Mutating a nanobody against lipoprotein signal peptidase

The target, lipoprotein signal peptidase from Gammaproteobacteria: MCISPKVHNDEVEAVVKLWIDKVIIGLNFCPFAKKEIQRNTVRYAIYASTHVNDALSQFIEELAILDQQQDIQTTLLVFSNGFSDFEEYLDMLGLANSLMEQGGYGGIYQVASFHPDYCFDGEAQNDPANYTNRSPYPILHILRESSIEDALKRYPEPESIPKNNIAKARKLGSSFLKALLK

The starting nanobody, numbered sequentially along its chain: QVQLVESGGGLVQAGGSLRLSCAVSGRRFNVRDFGWFRQAPGKEREFVATIGSSGTYTLYADSVKGRFTISRDTAKNMVFLQMNSLKIEDTALYYCAVAENPPFLIRRFIYAFSYWGQGTQVTVSS

Predicted complex (target, then binder):
């Protein structure tokens, strides 16, 4: 007899969408995210793989999808079962960046990282600033550099975004931010 | 905390060469992008070059293209800037910097870089 049901991709996607709504948009950590969500240009790719080679193969496939489908502005590659260890996630991220650059995609795409245990290098694990990049699942966020350039043209002080996010997270505190992630 | 220590600056005649080095401490060297920036007296810090985490993607300011080469050595945790055909206007304090992975990174912008060295002086004489 099964003791518990397995996690479904629809449930994972719903959790990610709620996180984006409550934290990314709700706390304005990414001032451009609301427009992309309203235009339905975000691809959610949920992947259950736990093996690095499978994750890297899927990452390359997602780059090819972005090349072929210009109506997708950005892709969230979500790992529903794997890479819960942050250092293992960082190793996979490094290999993904290598493949992207060697494949000629440097300057075209870039990856923003999100992870449940995200920790900025040199910061304390309990620093609330880490919550600017803590997500419900490990995520490789694949962005078009052209989309970022276009968005930044409309933003008068883009250099202030990271500082403002860090200051806001530290003011709100870890207990509040953790509760938003539930 | 990550630390970056630049070395290799000095006085050089126009047309000469220098190689700057940046020793990087801490974890995660292999997932980081690095850059070189410079600041001449009375001017704002400006972009010089950036290198991706694998070392195969590089970007240069127009003023240094063809003369400067950025490189990295993962085994030694080192980043380098080979500067050839130096001009008087290359005189500046040169900074090594590392990009942490923030949202919306564009590698030629100074705000993409989170940690900085103290700088090494390059002086080009006639």
């Amino acid at each position: 007899m099964c003791i518990s049901p397995k996690v479904h991709n629809d449930e994972v996607e719903a959790v990610v969408k709620l996180w984006i709504d409550k934290v990314i948009i709700g706390l304005n950590f990414c001032p451009f995210a609301k427009k992309e969500i309203q235009r339905n240009t975000v691809r959610y790719a949920i992947y259950a793989s736990t093996h690095v080679n499978d994750a890297l193969s899927q990452f390359i496939e997602e780059l090819a999808i972005l090349d072929q489908q210009q109506d997708i502005q950005t892709t969230l590659l979500v790992f529903s079962n794997g890479f819960s260890d942050f250092e293992e996630y960082l190793d996979m991220l490094g290999l993904a960046n290598s493949l992207m650059e060697q494949g000629g995609y440097g300057g075209i795409y870039q990856v923003a990282s999100f992870h449940p245990d995200y920790c900025f290098d040199g910061e304390a694990q309990n620093d609330p600033a880490n919550y600017t990049n803590r997500s419900p699942y490990p995520i490789l966020h694949i962005l078009r550099e052209s989309s970022i350039e276009d968005a930044l043209k409309r933003y008068p002080e883009p250099e202030s975004i990271p500082k403002n996010n860090i200051a806001k997270a530290r003011k709100l505190g870890s207990s509040f931010l953790k509760a938003l992630l539930k | 905390q990550v630390q970056l220590v630049e070395s290799g600056g000095g006085l050089v005649q126009a047309g000469g060469s220098l190689r700057l080095s940046c020793a990087v401490s801490g974890r995660r060297f292999n997932v980081r992008d690095f850059g070189w920036f410079r600041q001449a007296p009375g001017k704002e810090r400006e972009f010089v070059a950036t290198i991706g985490s694998s070392g195969t993607y590089t970007l240069y300011a127009d003023s240094v293209k063809g003369r400067f080469t950025i490189s990295r050595d993962t085994a030694k945790n080192m980043v380098f800037l080979q500067m050839n055909s130096l001009k008087i206007e290359d005189t500046a304090l040169y900074y090594c910097a590392v990009a942490e992975n923030p949202p919306f990174l564009i590698r030629r912008f100074i705000y993409a870089f989170s940690y900085w060295g103290q700088g090494t002086q390059v002086t080009v004489s006639s």

All structures and binding effects here are predictions, made by evaluating computer models of the interface rather than by measurement.

What happens when the nanobody takes V to D at position 31, S to W at 53, E to Q at 100 and Y to G at 111?

Prediction: The modelled interface deteriorates, and the starting design remains the template, the best design so far. In it, the backbone of S53 in CDR2 hydrogen-bonds to target E101, while in CDR3, E100 rests on target F120 and Y111 on target P158 and E159. Tryptophan may crowd position 53, but the variant has no reliable pose to show it.

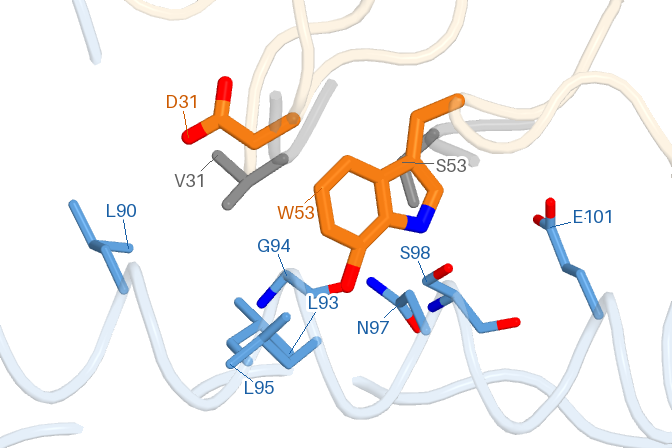
S53W and V31D near target G94, S98 and E101, with old side chains in gray, new ones in orange and target residues in blue. Throughout, dashed lines are the polar contacts of just the one model drawn; the text follows the consensus of the predictions, so the two can differ.

What about R to K at position 28, S to D at 53, R to K at 107 and Y to F at 115?

Prediction: The modelled interface deteriorates sharply, with no dependable placement. The template's R28, in CDR1, lies against target L90 and D121 and bonds to the backbone of C119. Lysine keeps the charge but offers fewer hydrogen-bond donors. Aspartate at 53 would sit near the acidic target E101, so repulsion may contribute.

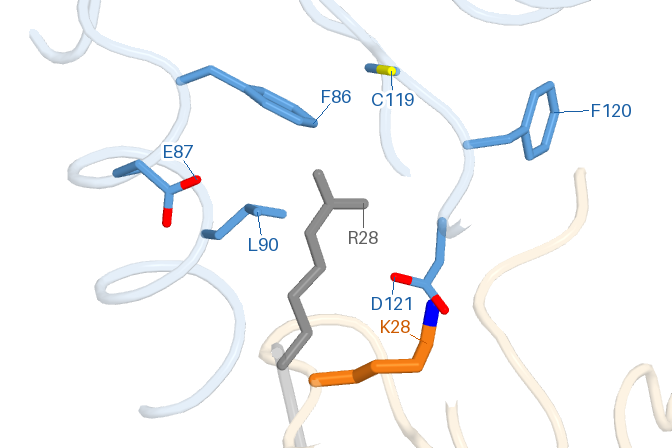
R28K near target E87, L90, C119 and D121.

How does the nanobody fare with R to N at position 32, G to T at 55, F to Y at 104 and I to D at 106?

Prediction: The modelled interface deteriorates greatly, and the pose is uncertain. Asparagine cannot reproduce the salt bridge from binder R32 to target D121. In CDR3, F104 nestles against target C30, F32 and L143, and I106 against I148 and E149. A hydroxyl and a negative charge plausibly suit these surroundings poorly.

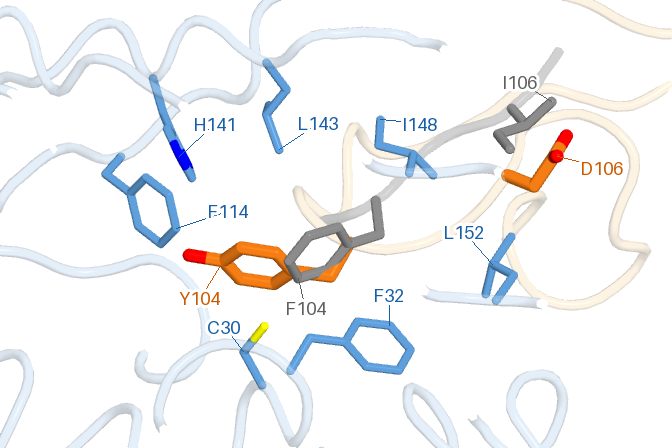
F104Y and I106D near target C30, F32, L143 and I148.

What follows from V to T at position 31, N to R at 101 and P to S at 102?

Prediction: The modelled interface improves, and this variant becomes the template. Binder N101 only hydrogen-bonded to target S113. Arginine holds that residue through its backbone, lays its long side chain on target L90 and forms a salt bridge with D121, a likely benefit on this mixed oily and acidic patch. Binder T31 settles against target G94, S102 grazes the area around target Y118, and R28 gains a salt bridge to target D91. The mutations share the credit.

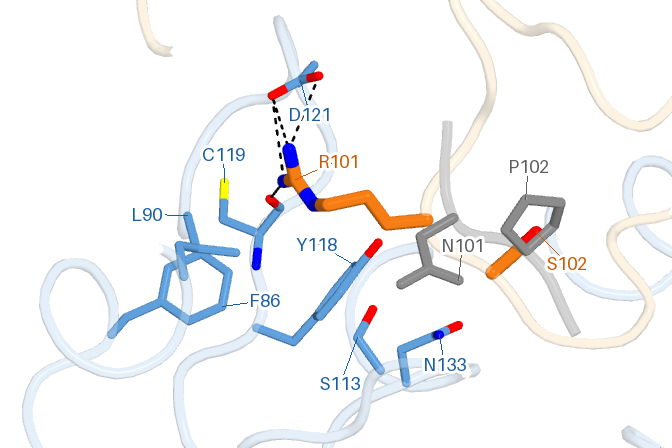
N101R and P102S near target L90, S113, D121 and N133.

What comes of S to K at position 54, R to M at 101, F to Y at 104 and L to Y at 105?

Prediction: There is a steep deterioration in the modelled interface, and no trustworthy pose. Methionine gives up the charge that pairs binder R101 with target D121. The tyrosines add polar bulk at F104, beside target C30, and at L105, whose backbone bonds to target Q110. Any of these might be costly.

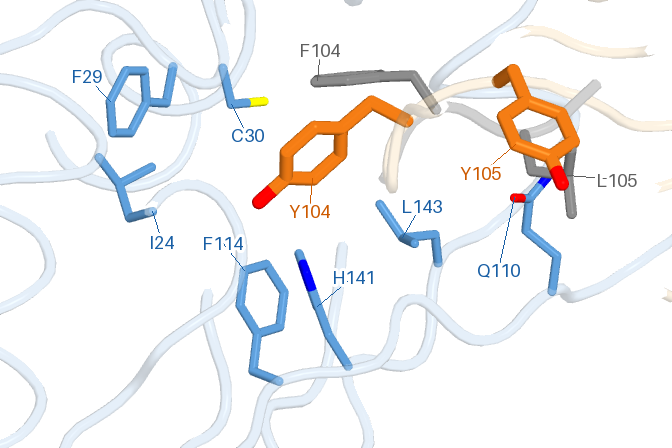
F104Y and L105Y near target F29, C30 and Q110.

What does S to I at position 54 do alone?

Prediction: The modelled interface improves greatly, making this the new template. The CDR2 serine touched target S98 and E101, bonding to E101 through both side chain and backbone. Isoleucine keeps the backbone bond and extends the packing to target Q102. Binder T31 and D33 gain bonds to target N97, and G55 to E101, though L105 loses its bond to target Q110. Covering this helix with a nonpolar side chain appears to be worth more than the serine's hydroxyl.

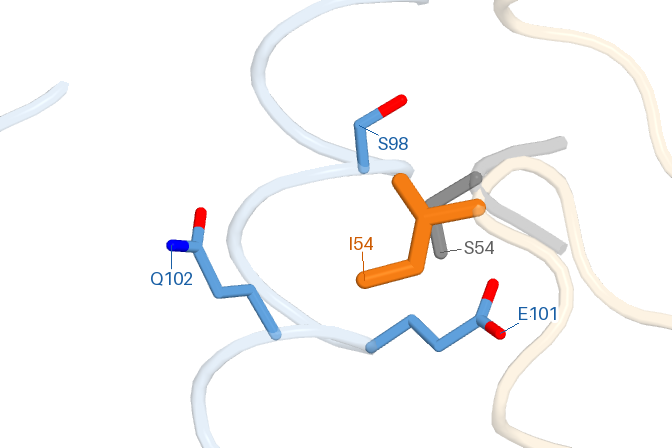
S54I beside target S98, E101 and Q102.

What is the effect of S to G at position 53, G to L at 55, F to Y at 104 and Y to F at 111?

Prediction: The modelled interface deteriorates severely and cannot be placed with confidence. Glycine removes the hydroxyl that links binder S53 to target S98, and leucine may strain the turn where G55 bonds to target E101. Tyrosine at 104 again accompanies a large decline, though never on its own.

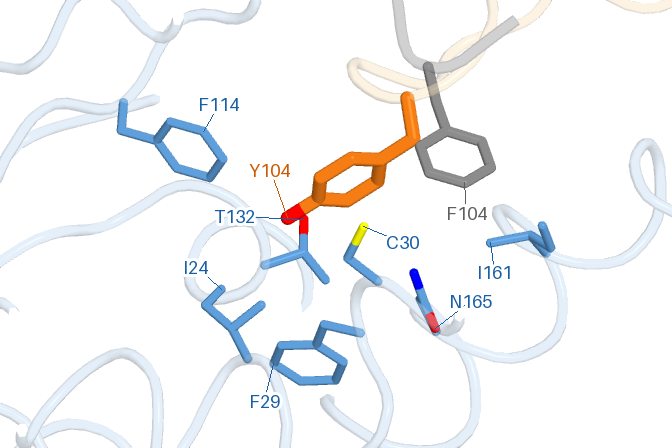
F104Y near target F29, C30 and I161.

How do G to V at position 55, I to L at 106 and Y to N at 115 play out?

Prediction: A large deterioration of the modelled interface follows, without a credible pose. Branched valine may not adopt the backbone shape that G55 uses beside target E101. Leucine is a mild change for I106, which touches target E149, while asparagine removes the ring resting on target D121. Their effects cannot be separated.

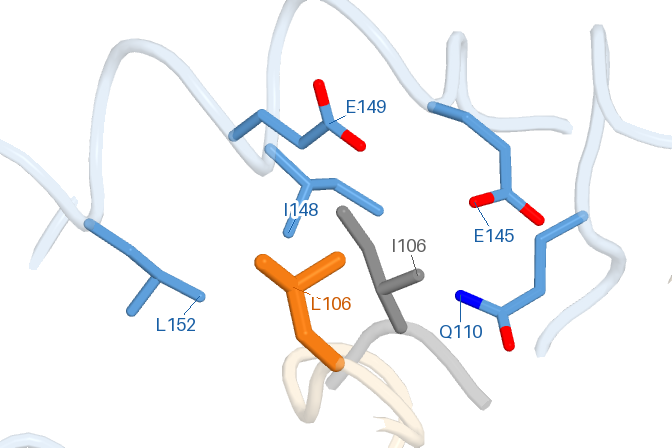
I106L near target E145, I148, E149 and L152.

What if CDR3 takes S to V at position 102, F to V at 104 and R to G at 107?

Prediction: The modelled interface deteriorates. The template's S102 hydrogen-bonds to target N133 and the backbone of S113, whereas valine, lacking a hydroxyl, only brushes N133. Binder V104 meets target P162 instead of C30, F32 and I161, and G107 makes no lasting contact. The pose shifts, and binder R101 loses target L90 and D121, suggesting that these loop residues help position one another.

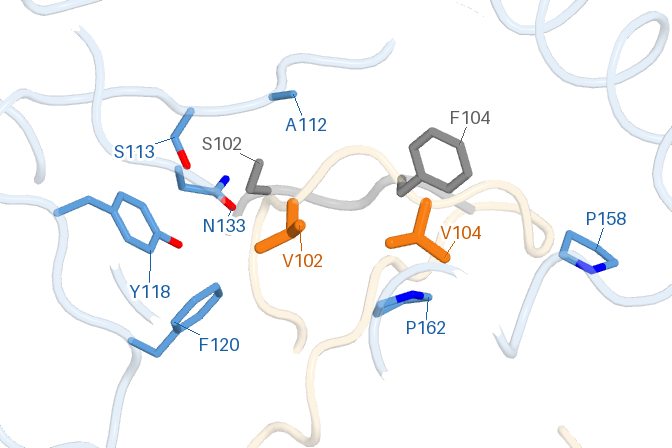
F104V and S102V near target S113, N133 and P162.

What results from R to N at position 27, S to D at 53 and R to V at 101?

Prediction: The modelled interface deteriorates heavily, leaving the pose in doubt. Binder R27 and R101 form salt bridges with target E87 and D121, which neither replacement can make. Adding aspartate near target E101 probably worsens the charge match further.

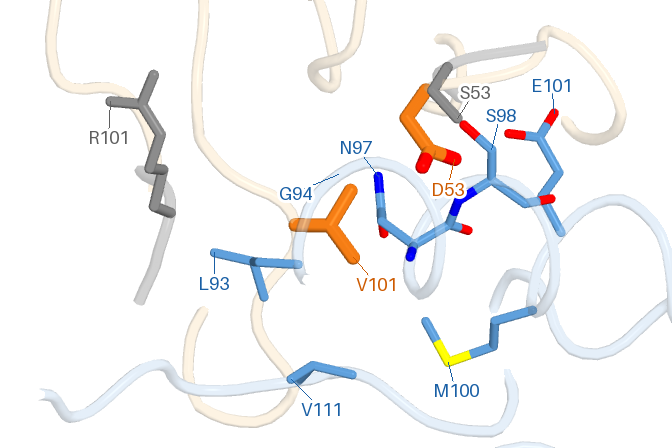
R101V and S53D near target L93, S98 and E101, with the variant laid onto the template's pose.

What happens with I to S at position 54, E to Q at 100 and Y to G at 111?

Prediction: The modelled interface deteriorates. Serine regains its side-chain bond to target E101, but the bonds from binder T31, D33 and G55 that arrived with isoleucine disappear. Binder Q100 fits against target F120 and D121, while G111 loses the tyrosine's contacts with target E159 and K163. Given the earlier single mutation, losing I54 is the likeliest cause.

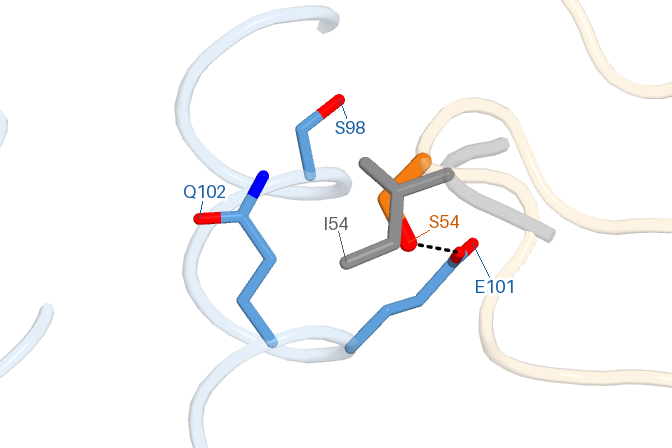
I54S beside target S98, E101 and Q102.

How about G to Q at position 52, S to D at 53, F to H at 109 and Y to W at 115?

Prediction: The deterioration in the modelled interface is large, and the nanobody sits differently. Binder Q52 just reaches target N97, D53 loses the serine's bonds to target S98 and E101, H109 trades target L152 for E149, and W115 leaves target D121 and G122. Repulsion between D53 and target E101 is again a possible contributor.

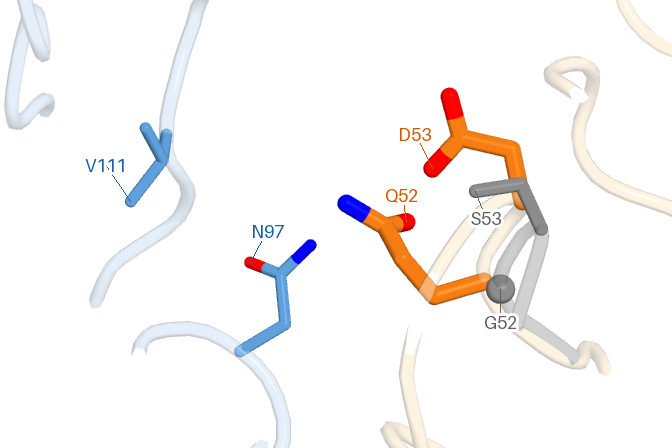
S53D and G52Q near target N97 and V111, with the template laid onto the new pose.

What do R to L at position 28, T to I at 56, E to F at 100 and S to L at 102 do together?

Prediction: The modelled interface deteriorates drastically, and no convincing pose emerges. Every replacement trades a polar side chain for an oily one. Binder R28 pairs with target E87 and D91, T56 bonds to target E101, and S102 to target S113 and N133. These partners probably need the charge and hydroxyls that are removed.

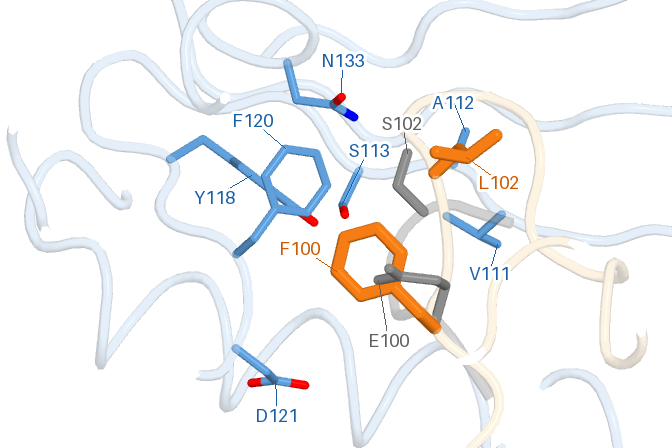
S102L and E100F near target S113, F120 and N133, with the variant laid onto the template's pose.

What is the outcome of R to L at position 28, R to H at 32, P to V at 103 and I to Y at 106?

Prediction: Here the modelled interface deteriorates steeply, with an unresolved pose. Leucine and mostly neutral histidine are poor substitutes for arginines that engage target E87, D91 and D121. Replacing binder P103 may also loosen the backbone that bonds to target Q110, and tyrosine adds bulk beside target E149.

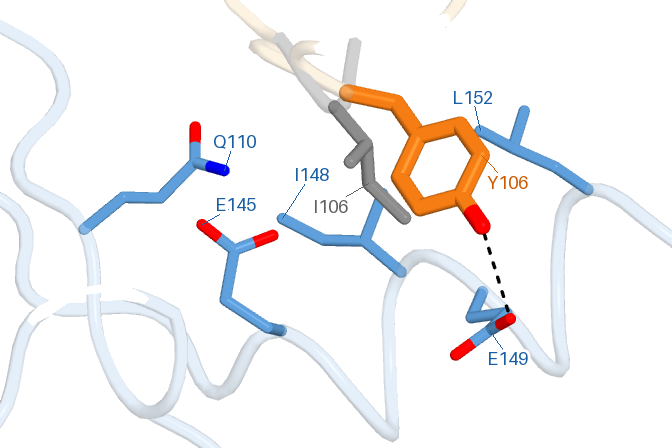
I106Y near target E145, I148, E149 and L152.

What about L to I at position 105, F to V at 109, Y to H at 111 and Y to H at 115?

Prediction: The modelled interface deteriorates by a wide margin. Binder L105 and F109 both cover target L152, but I105 only skims target Q110 and V109 meets E159. Binder I106 takes up contact with L152, perhaps an incomplete replacement for that nonpolar cover. The histidines keep touching target K163 and D121, while binder S102 loses its bond to target N133.

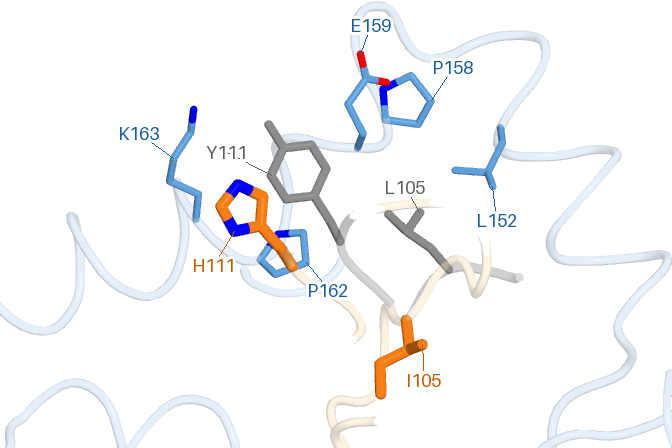
Y111H and L105I near target L152, E159 and K163.

What follows from S to P at position 53, A to R at 99, I to L at 106 and Y to G at 111?

Prediction: The modelled interface improves, and the variant takes over as template. Where I106 touched only target E149, leucine spreads across E145, I148, E149 and L152. Binder R99 reaches target Q110, which alanine did not, and the backbone of G111 bonds to target E159. Binder R107 gains a salt bridge to target E145, although P53 gives up the serine's hydrogen bonds. L106 and G111 both appeared in poorer variants, so any benefit seems to depend on their company.

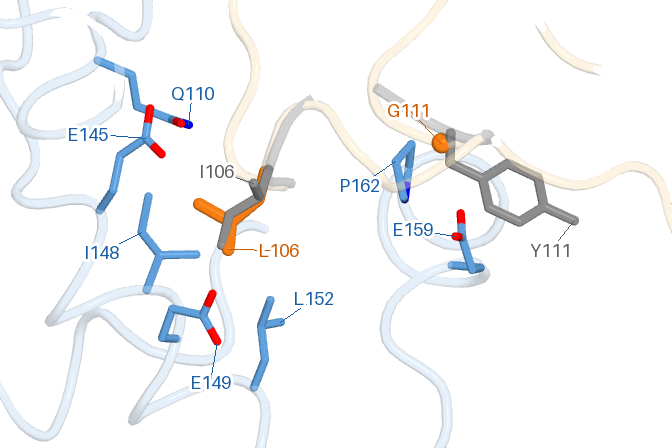
I106L and Y111G near target E145, I148, L152 and E159.

How does the nanobody respond to G to R at position 52, Y to W at 57 and L to G at 106?

Prediction: The modelled interface deteriorates sharply. Binder R52 adds hydrogen bonds to target N97 and G106, and W57 keeps the tyrosine's contacts. Glycine at binder position 106, however, leaves only a faint touch on target L152, and binder P103 loses its bond to target Q110. The lost leucine packing plausibly outweighs the new bonds.

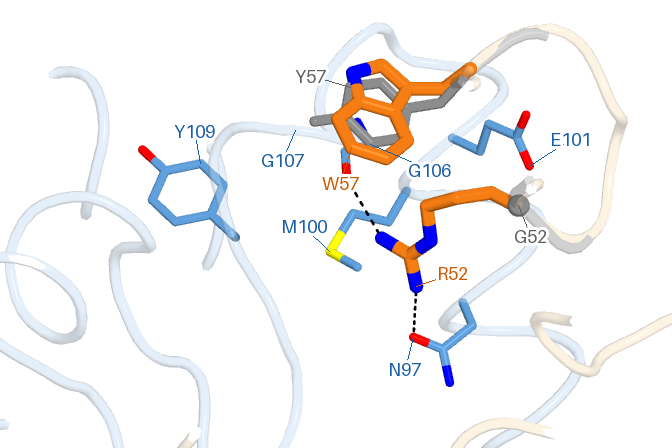
Y57W and G52R near target N97, E101, G106 and G107.

What does Y to E at position 115 do alone?

Prediction: The modelled interface is essentially unchanged, and the template stays. Tyrosine rests on target D121 and G122 and bonds to the G122 backbone, while glutamate only touches D121. Tolerating both the lost ring and a like charge suggests that this contact contributes little.

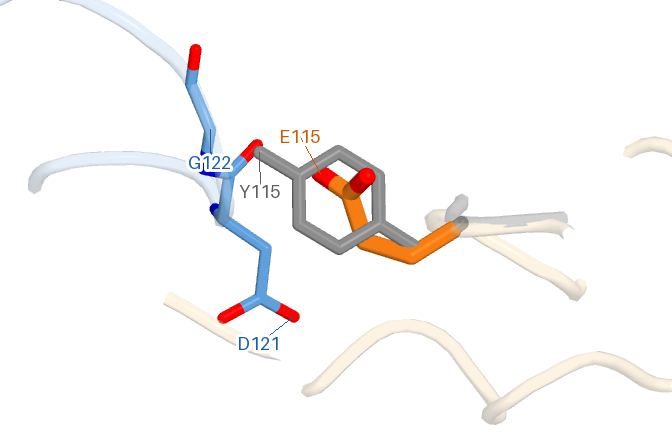
Y115E beside target D121 and G122.

The best design, predicted to be far better than the start and modelled with confidence, carries V31T, S53P, S54I, A99R, N101R, P102S, I106L and Y111G: QVQLVESGGGLVQAGGSLRLSCAVSGRRFNTRDFGWFRQAPGKEREFVATIGPIGTYTLYADSVKGRFTISRDTAKNMVFLQMNSLKIEDTALYYCAVRERSPFLLRRFIGAFSYWGQGTQVTVSS

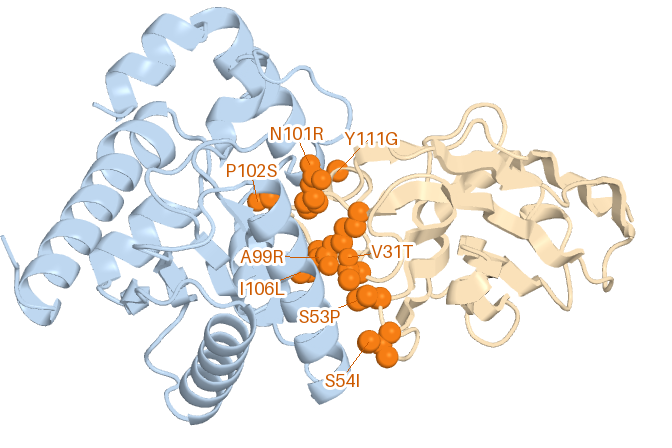
The whole final complex, with the target in pale blue, the nanobody in pale orange and the side chains that differ from the start as orange spheres.

The predictions favor a binder that meets this target's acidic residues with positive charge: arginines at 27 and 28 for target E87 and D91, at 32 and 101 for D121, and at 107 and 108 for E145 and E149. They also favor nonpolar cover on its helices. Isoleucine at binder position 54, against target S98, E101 and Q102, is the only gain traced to a single mutation. Leucines at 105 and 106 and phenylalanine at 109 cover the area around target L152, with binder F104 against target C30. A small hydroxyl side chain at 102 suits target S113 and N133, and the CDR2 backbone from 54 to 57 holds target E101. Position 115 appears more permissive.

The predictions disfavor removing the arginines at 27, 28, 32 or 101, placing aspartate at 53, enlarging G55, replacing F104 and putting glycine or aspartate at 106. Each of these was tested only alongside other mutations, so they are patterns rather than isolated effects.